# Designing a minibinder for a putative Se/S carrier domain

The target is the putative Se/S carrier protein-like domain-containing protein from a Syntrophomonadaceae bacterium.

Target sequence: MNSNLMNIRNYGIITFGSTSYALKAEKIMKRMEKTFMVIPTPREISASCGLAIKLETGLLDEYLQILAREKVSVEEVYRIEEEGRKKILHKVILDSN

Starting binder: SNYTVEEIMKLLDKLEEEYKNSGNSKAVKIIRELKKLAEKLKKVPKEEYSKYKEEIYTKLEKAFEYAGKSDELEELFYAFVEVLRQ

Co-folded model of the target and the binder:
């Protein structure tokens, strides 16, 4: 269980265009023993797939490089800050090259 | 692990009754399909759980679509995530 990730208030979210891509990402990250959670895509994010992965914000670049190398297409990337009931979403602009 | 397949079955029974009482027939159908999948998990070794992941998650997505996101449905999602993690 990833109990630390369940309770953090500052985190990254990666969304996917399909359930198949989300599950491929899960398999890759699990195989590489990376820390993450599979979560339902937050209500504040409109996405094609209802599954996303949650991770510590500082690991976003590393995870995105892994997914790109493994040819897993991501849809959108967010940094989220929670303050009480409030969520502040910062969409991360991906470098296409 | 904080969740077992038996605890998932209890959540599914509760959600089925809630959706039946609200007349949400599409959500009821999806919950019943998830119950069938959970029954299969009870009968196979944990090493075979990965075979069911995509179907389970696809049905959970449909449940969110048909019933909206609620605390109980999110709890069900996280319970499946925990049980299927291995």
């Amino acid at each position: 269980m990833n109990s630390n990730l369940m309770n953090i208030r500052n985190y990254g979210i990666i969304t996917f265009g399909s359930t198949s891509y989300a599950l491929k990402a899960e398999k890759i990250m699990k195989r590489m023993e990376k820390t993450f959670m599979v979560i339902p895509t937050p209500r504040e994010i409109s996405a094609s797939c209802g599954l996303a992965i949650k991770l510590e914000t500082g690991l976003l670049d590393e995870y995105l490089q892994i997914l790109a190398r493994e040819k897993v297409s991501v849809e959108e990337v967010y940094r989220i800050e929670e303050e009480g009931r409030k969520k502040i979403l910062h969409k991360v602009i991906l470098d296409s090259n | 692990s904080n969740y077992t397949v038996e605890e998932i079955m209890k959540l599914l029974d509760k959600l089925e009754e809630e959706y039946k009482n609200s007349g949400n027939s599409k959500a009821v159908k999806i919950i019943r399909e998830l119950k069938k999948l959970a029954e299969k998990l009870k009968k196979v070794p944990k090493e075979e759980y990965s075979k069911y992941k995509e179907e389970i998650y696809t049905k959970l997505e449909k449940a969110f679509e048909y019933a909206g996101k609620s605390d109980e449905l999110e709890e069900l999602f996280y319970a499946f995530v925990e049980v299927l993690r291995q």

All structures and binding outcomes here are computed predictions, not experimental measurements.

## The hydrophobic surface around target L51 and P40

Q: Y57, in binder helix 3, rests against target L23 and L51. What does Y57F do?

A: The calculation is indifferent, so the starting binder remains the template, the best design so far. F57 keeps L51 but lets go of L23, suggesting that the hydroxyl adds little here.

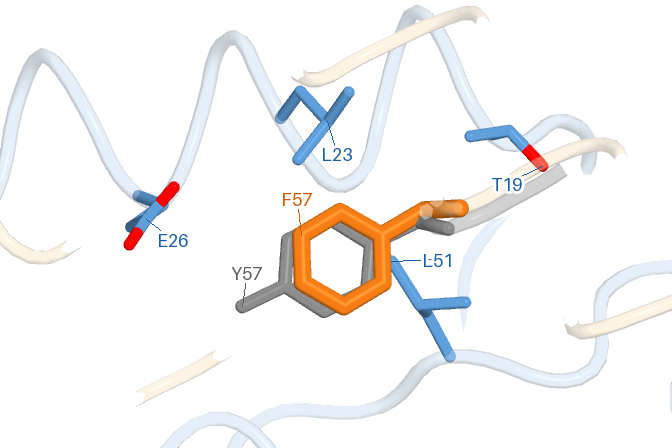
Y57F beside target T19, L23, E26 and L51, with the old side chain gray, the new one orange and target residues blue. In every panel, a dashed line is a polar contact in that particular model; the description keeps to bonds found in a majority of the models.

Q: F77, in binder helix 4, covers target V38, I39, P40 and L51. How does F77I fare?

A: It is expected to hurt. The variant cannot be placed reliably on the target, so its contacts are unknown. A shorter, branched side chain may fill this space poorly.

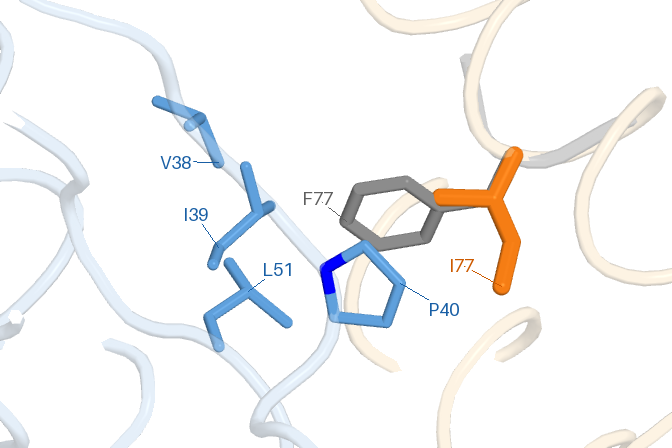
F77I laid onto the template's pose, with target V38, I39, P40 and L51.

Q: Binder K53 forms a salt bridge with target E26 but lies near the like-charged K30. Binder F77 covers the patch just described, and V81 meets target V38. What about K53M/F77I/V81Y?

A: The calculation disfavors this variant, again without a dependable binding arrangement. F77I could be enough to explain that, leaving the other mutations' effects unresolved.

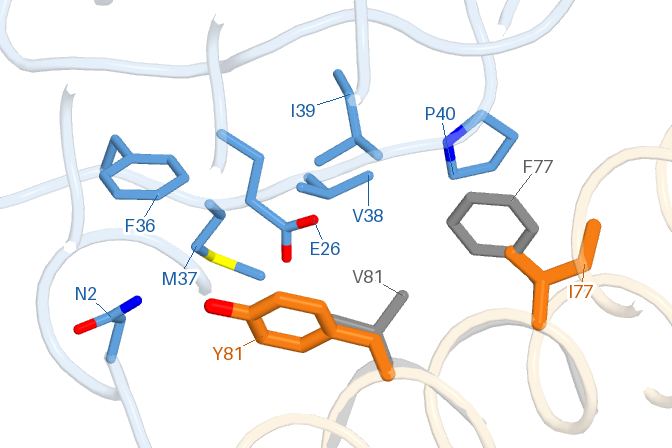
F77I and V81Y laid onto the template's pose, with target residues including M37, V38, I39 and P40.

Q: F64, in binder helix 3, leans on target P40. Does F64M matter?

A: The prediction hardly moves, and the template stays. M64 only grazes P40, hinting that the ring's contact is dispensable.

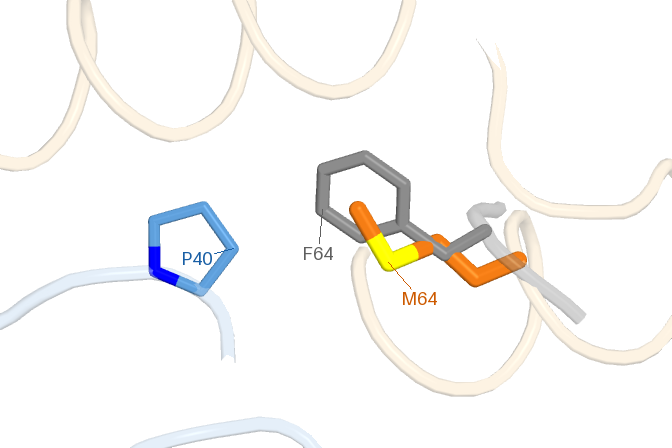
F64M next to target P40.

Q: What if F64V replaces that same ring on target P40 with something smaller?

A: This also comes out about level and is not kept. V64 has no lasting target contact, and other contacts shift in both directions. Hydrophobic bulk here seems to contribute little.

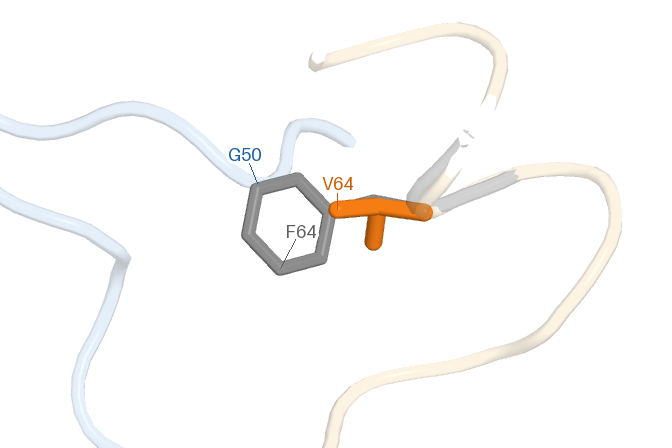
F64V near target G50, with the old binder laid onto the new pose.

## The target loop and its flanking strands

Q: E61, in binder helix 3, hydrogen-bonds to target T19 and the G50 backbone while touching G50 and L51. Y78, in helix 4, lies over target M37, I39 and P40. What comes of E61N/Y78W?

A: The pair is favored by the calculation and becomes the template. N61 preserves those hydrogen bonds, and W78 sits on I39 and P40. A neutral amide may be cheaper to bury than a carboxylate, and tryptophan offers a broader face, but neither mutation is tested alone.

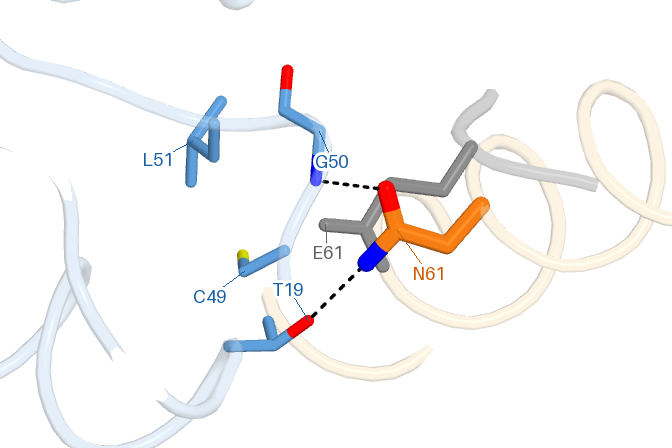
E61N among target T19, C49, G50 and L51.

Q: In this template, binder F64 no longer touches the target consistently. What happens with F64R?

A: It is expected to help and is carried forward. R64 hydrogen-bonds to the backbone of target T41, although binder E74 loses its salt bridge to target R43. A long hydrogen-bond donor probably suits the loop's backbone carbonyls better than the nonpolar residues tried here.

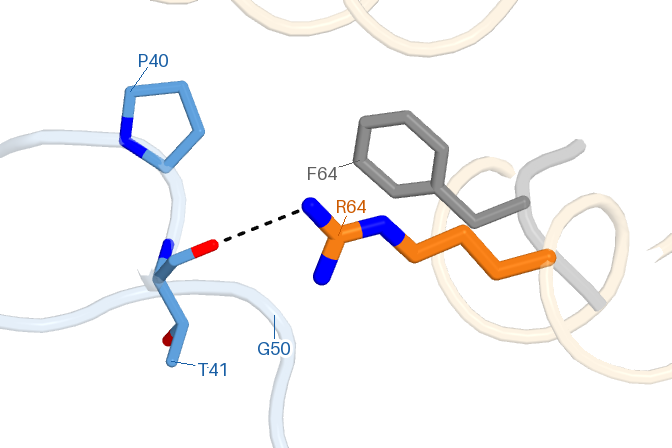
F64R with target P40, T41 and G50.

Q: N21, in binder helix 1, makes no stable target contact. Binder F77 now touches target P40, G50 and L51, while V81 touches V38 and P40. How does N21K/F77M/V81I compare?

A: The calculation favors it, making it the next template. K21 stays off the interface, M77 retains P40 and G50, and I81 spans V38, I39, P40 and L51. Along the target loop, binder N61 trades T19 for the S48 backbone, and R64 moves to the A47 backbone. Flexible methionine may fit where isoleucine does not, with I81 filling adjacent space, though the credit cannot be divided.

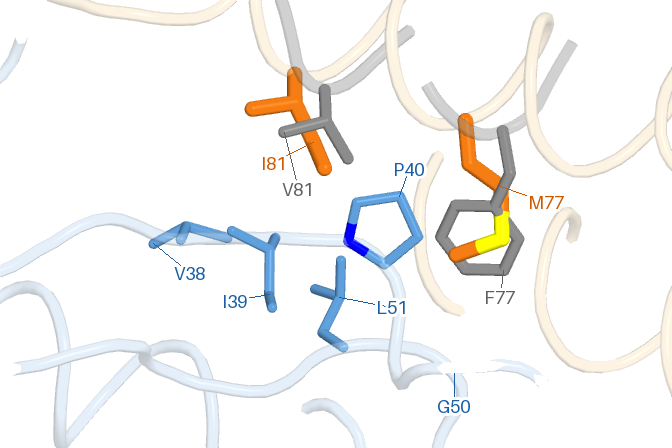
V81I and F77M against target V38, I39, P40, G50 and L51.

## Binder helix 3 and the target helix

Q: Binder Y57 still contacts target L23 and L51. What does Y57F do in these new surroundings?

A: This time it is expected to help, and it joins the template. F57 again touches just L51, but binder K53 now reaches target L23, M77 reaches L51, and E54 settles against S20. The reshaped neighborhood may close up better without the hydroxyl, which would explain why a once neutral mutation now counts.

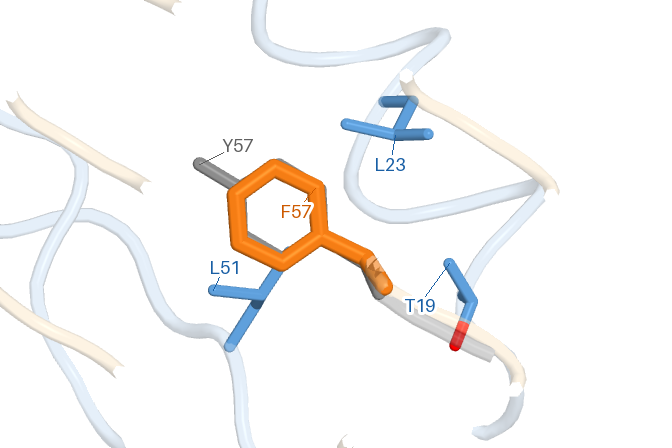
Y57F with target T19, L23 and L51.

Q: Binder F57 presses on target L51. What is the effect of F57Q?

A: It is strongly disfavored by the calculation. Q57 reaches both L23 and L51, while binder M77 loses L51. Contact alone is apparently insufficient: a polar amide is probably a poor substitute for a ring among leucines.

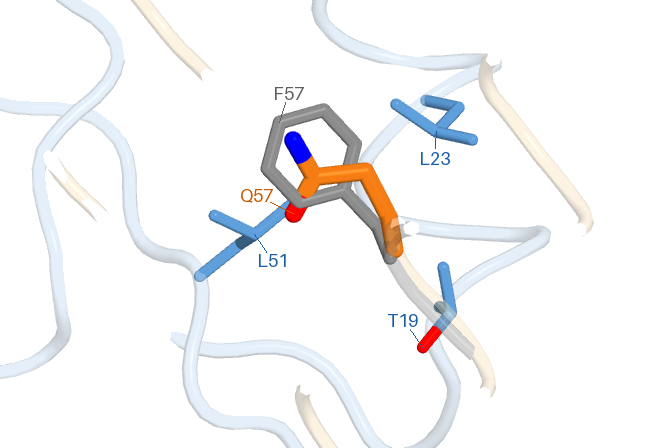
F57Q beside target T19, L23 and L51.

Q: Binder K53 lies along target L23 and pairs with E26. Binder R64 hydrogen-bonds to the target's A47 backbone and touches G50. Where does K53L/R64E lead?

A: It is expected to hurt badly, and no trustworthy model of the complex emerges. Leucine cannot form the salt bridge, and glutamate cannot donate a hydrogen bond to a carbonyl, so either mutation or both could be responsible.

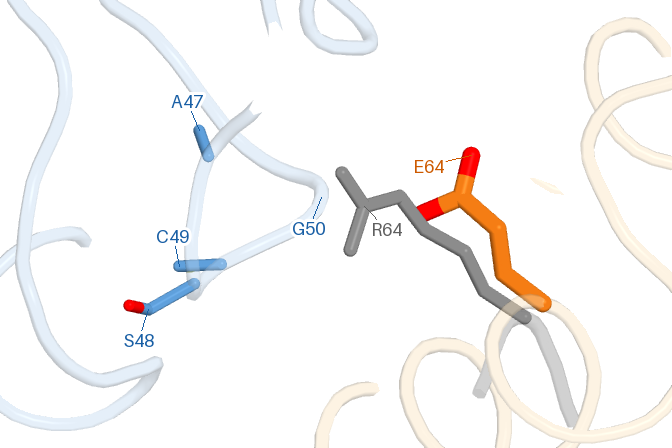
R64E with target A47, S48, C49 and G50.

Q: T58, in binder helix 3, only brushes target T19, as the binder's terminal Q86 does target K30. Does T58N/Q86E make a difference?

A: Essentially none in the calculation, so the template stands. N58 and N61 both hydrogen-bond to T19, but N61 releases the S48 backbone, and E86 remains at the fringe of K30. The gains and losses may cancel.

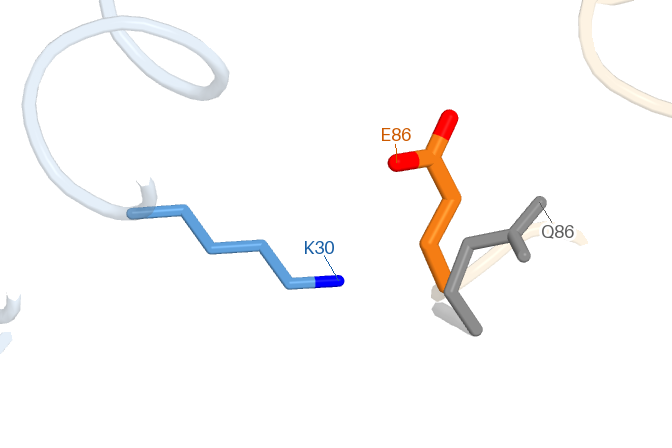
Q86E near target K30.

## The target strand from M37 to P40

Q: Binder W78 currently covers target M37, I39 and P40. How does W78I do?

A: The calculation disfavors it. I78 holds only P40, probably because it lacks the ring's reach.

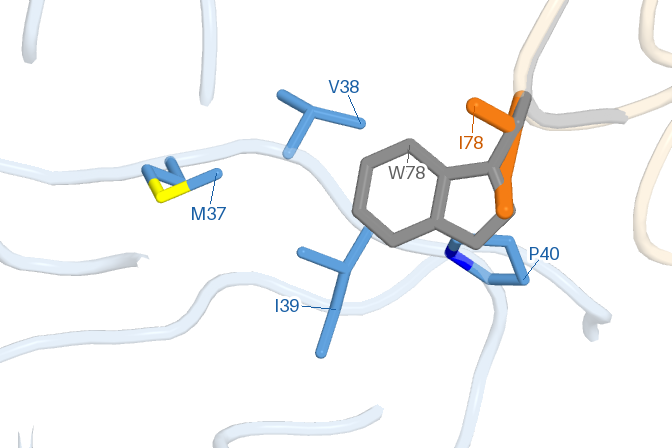
W78I over target M37, V38, I39 and P40.

Q: And W78V, replacing the same ring on that strand?

A: This too is expected to hurt, so W78 stays. Valine likewise keeps P40 alone, supporting the idea that this position needs breadth as well as hydrophobicity.

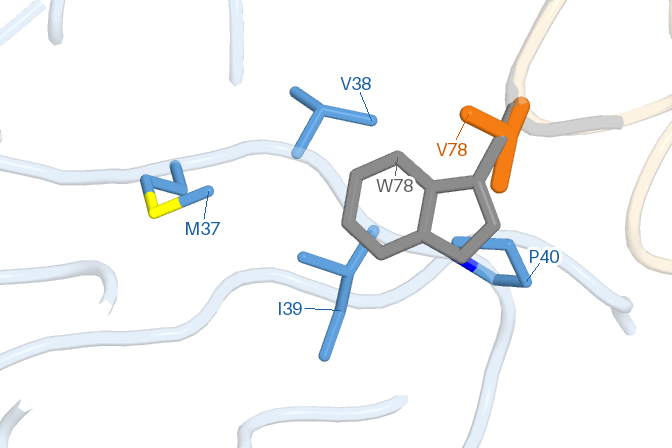
W78V over target M37, V38, I39 and P40.

## The charged target residues E26 and R43

Q: Binder K53 engages target L23 and E26. What does K53N do by itself?

A: The calculation disfavors it heavily. N53 has no salt bridge and scarcely reaches L23, and binder E54 stops packing against target S20. Lysine's charge and length both seem useful, which may also bear on the earlier variants containing K53M and K53L.

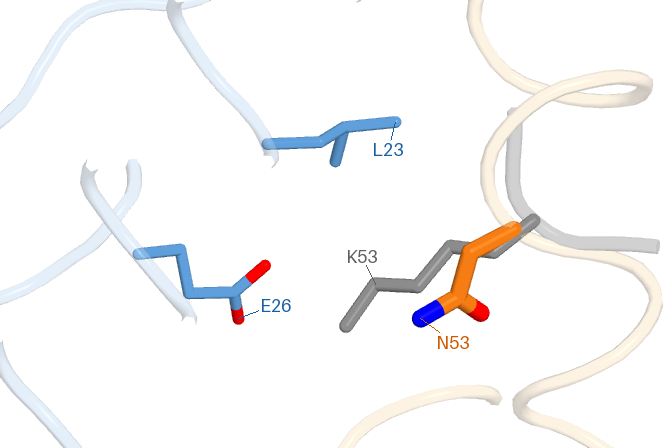
K53N with target L23 and E26.

Q: D71, in binder helix 4, forms a salt bridge with target R43. What follows from D71E?

A: It is expected neither to help nor to hurt, and D71 is retained. E71 makes the same bridge, so either length appears acceptable.

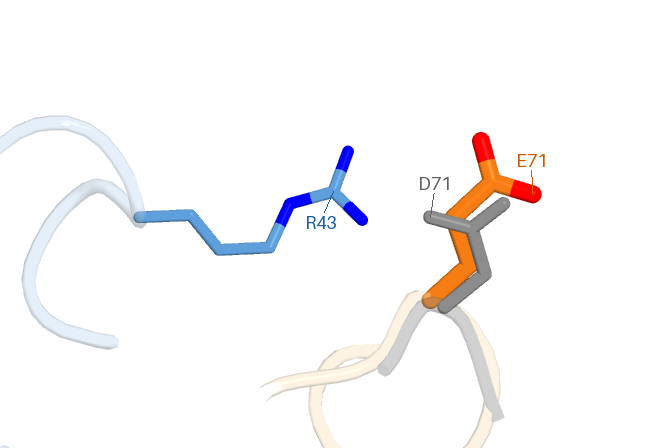
D71E facing target R43.

## The whole interface

The best design carries N21K/Y57F/E61N/F64R/F77M/Y78W/V81I. The calculation strongly favors it over the start and models its interface with confidence.

Final binder: SNYTVEEIMKLLDKLEEEYKKSGNSKAVKIIRELKKLAEKLKKVPKEEYSKYKEEIFTKLNKAREYAGKSDELEELMWAFIEVLRQ

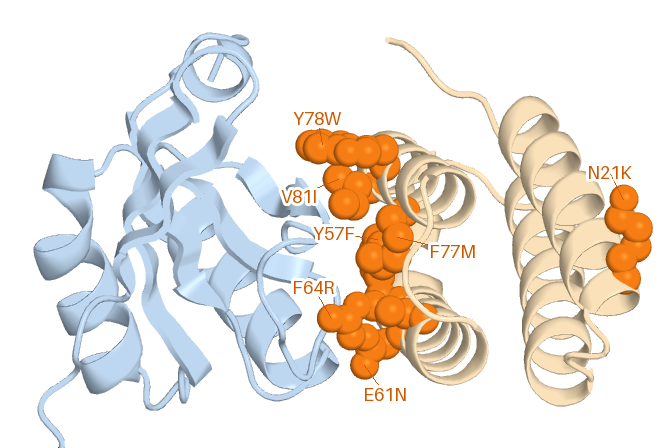
The final complex, with the target pale blue, the binder pale orange and side chains that differ from the start as orange spheres.

The predictions favor a hydrophobic center on the binder: phenylalanine at 57 against target L51, a broad aromatic at 78 over M37, I39 and P40, and methionine at 77 together with isoleucine at 81 around P40 and L51.

Around that center, they favor lysine at 53 for target E26 and L23, and hydrogen-bond donors for the target loop's backbone: arginine at 64 and, less certainly, asparagine at 61. Either acid serves at 71 opposite target R43. Binder E54 and K69 also hydrogen-bond to the target in the model but are never varied.

The predictions argue against shortening and neutralizing 53, placing a polar amide at 57, or using compact, branched side chains at 77 or 78.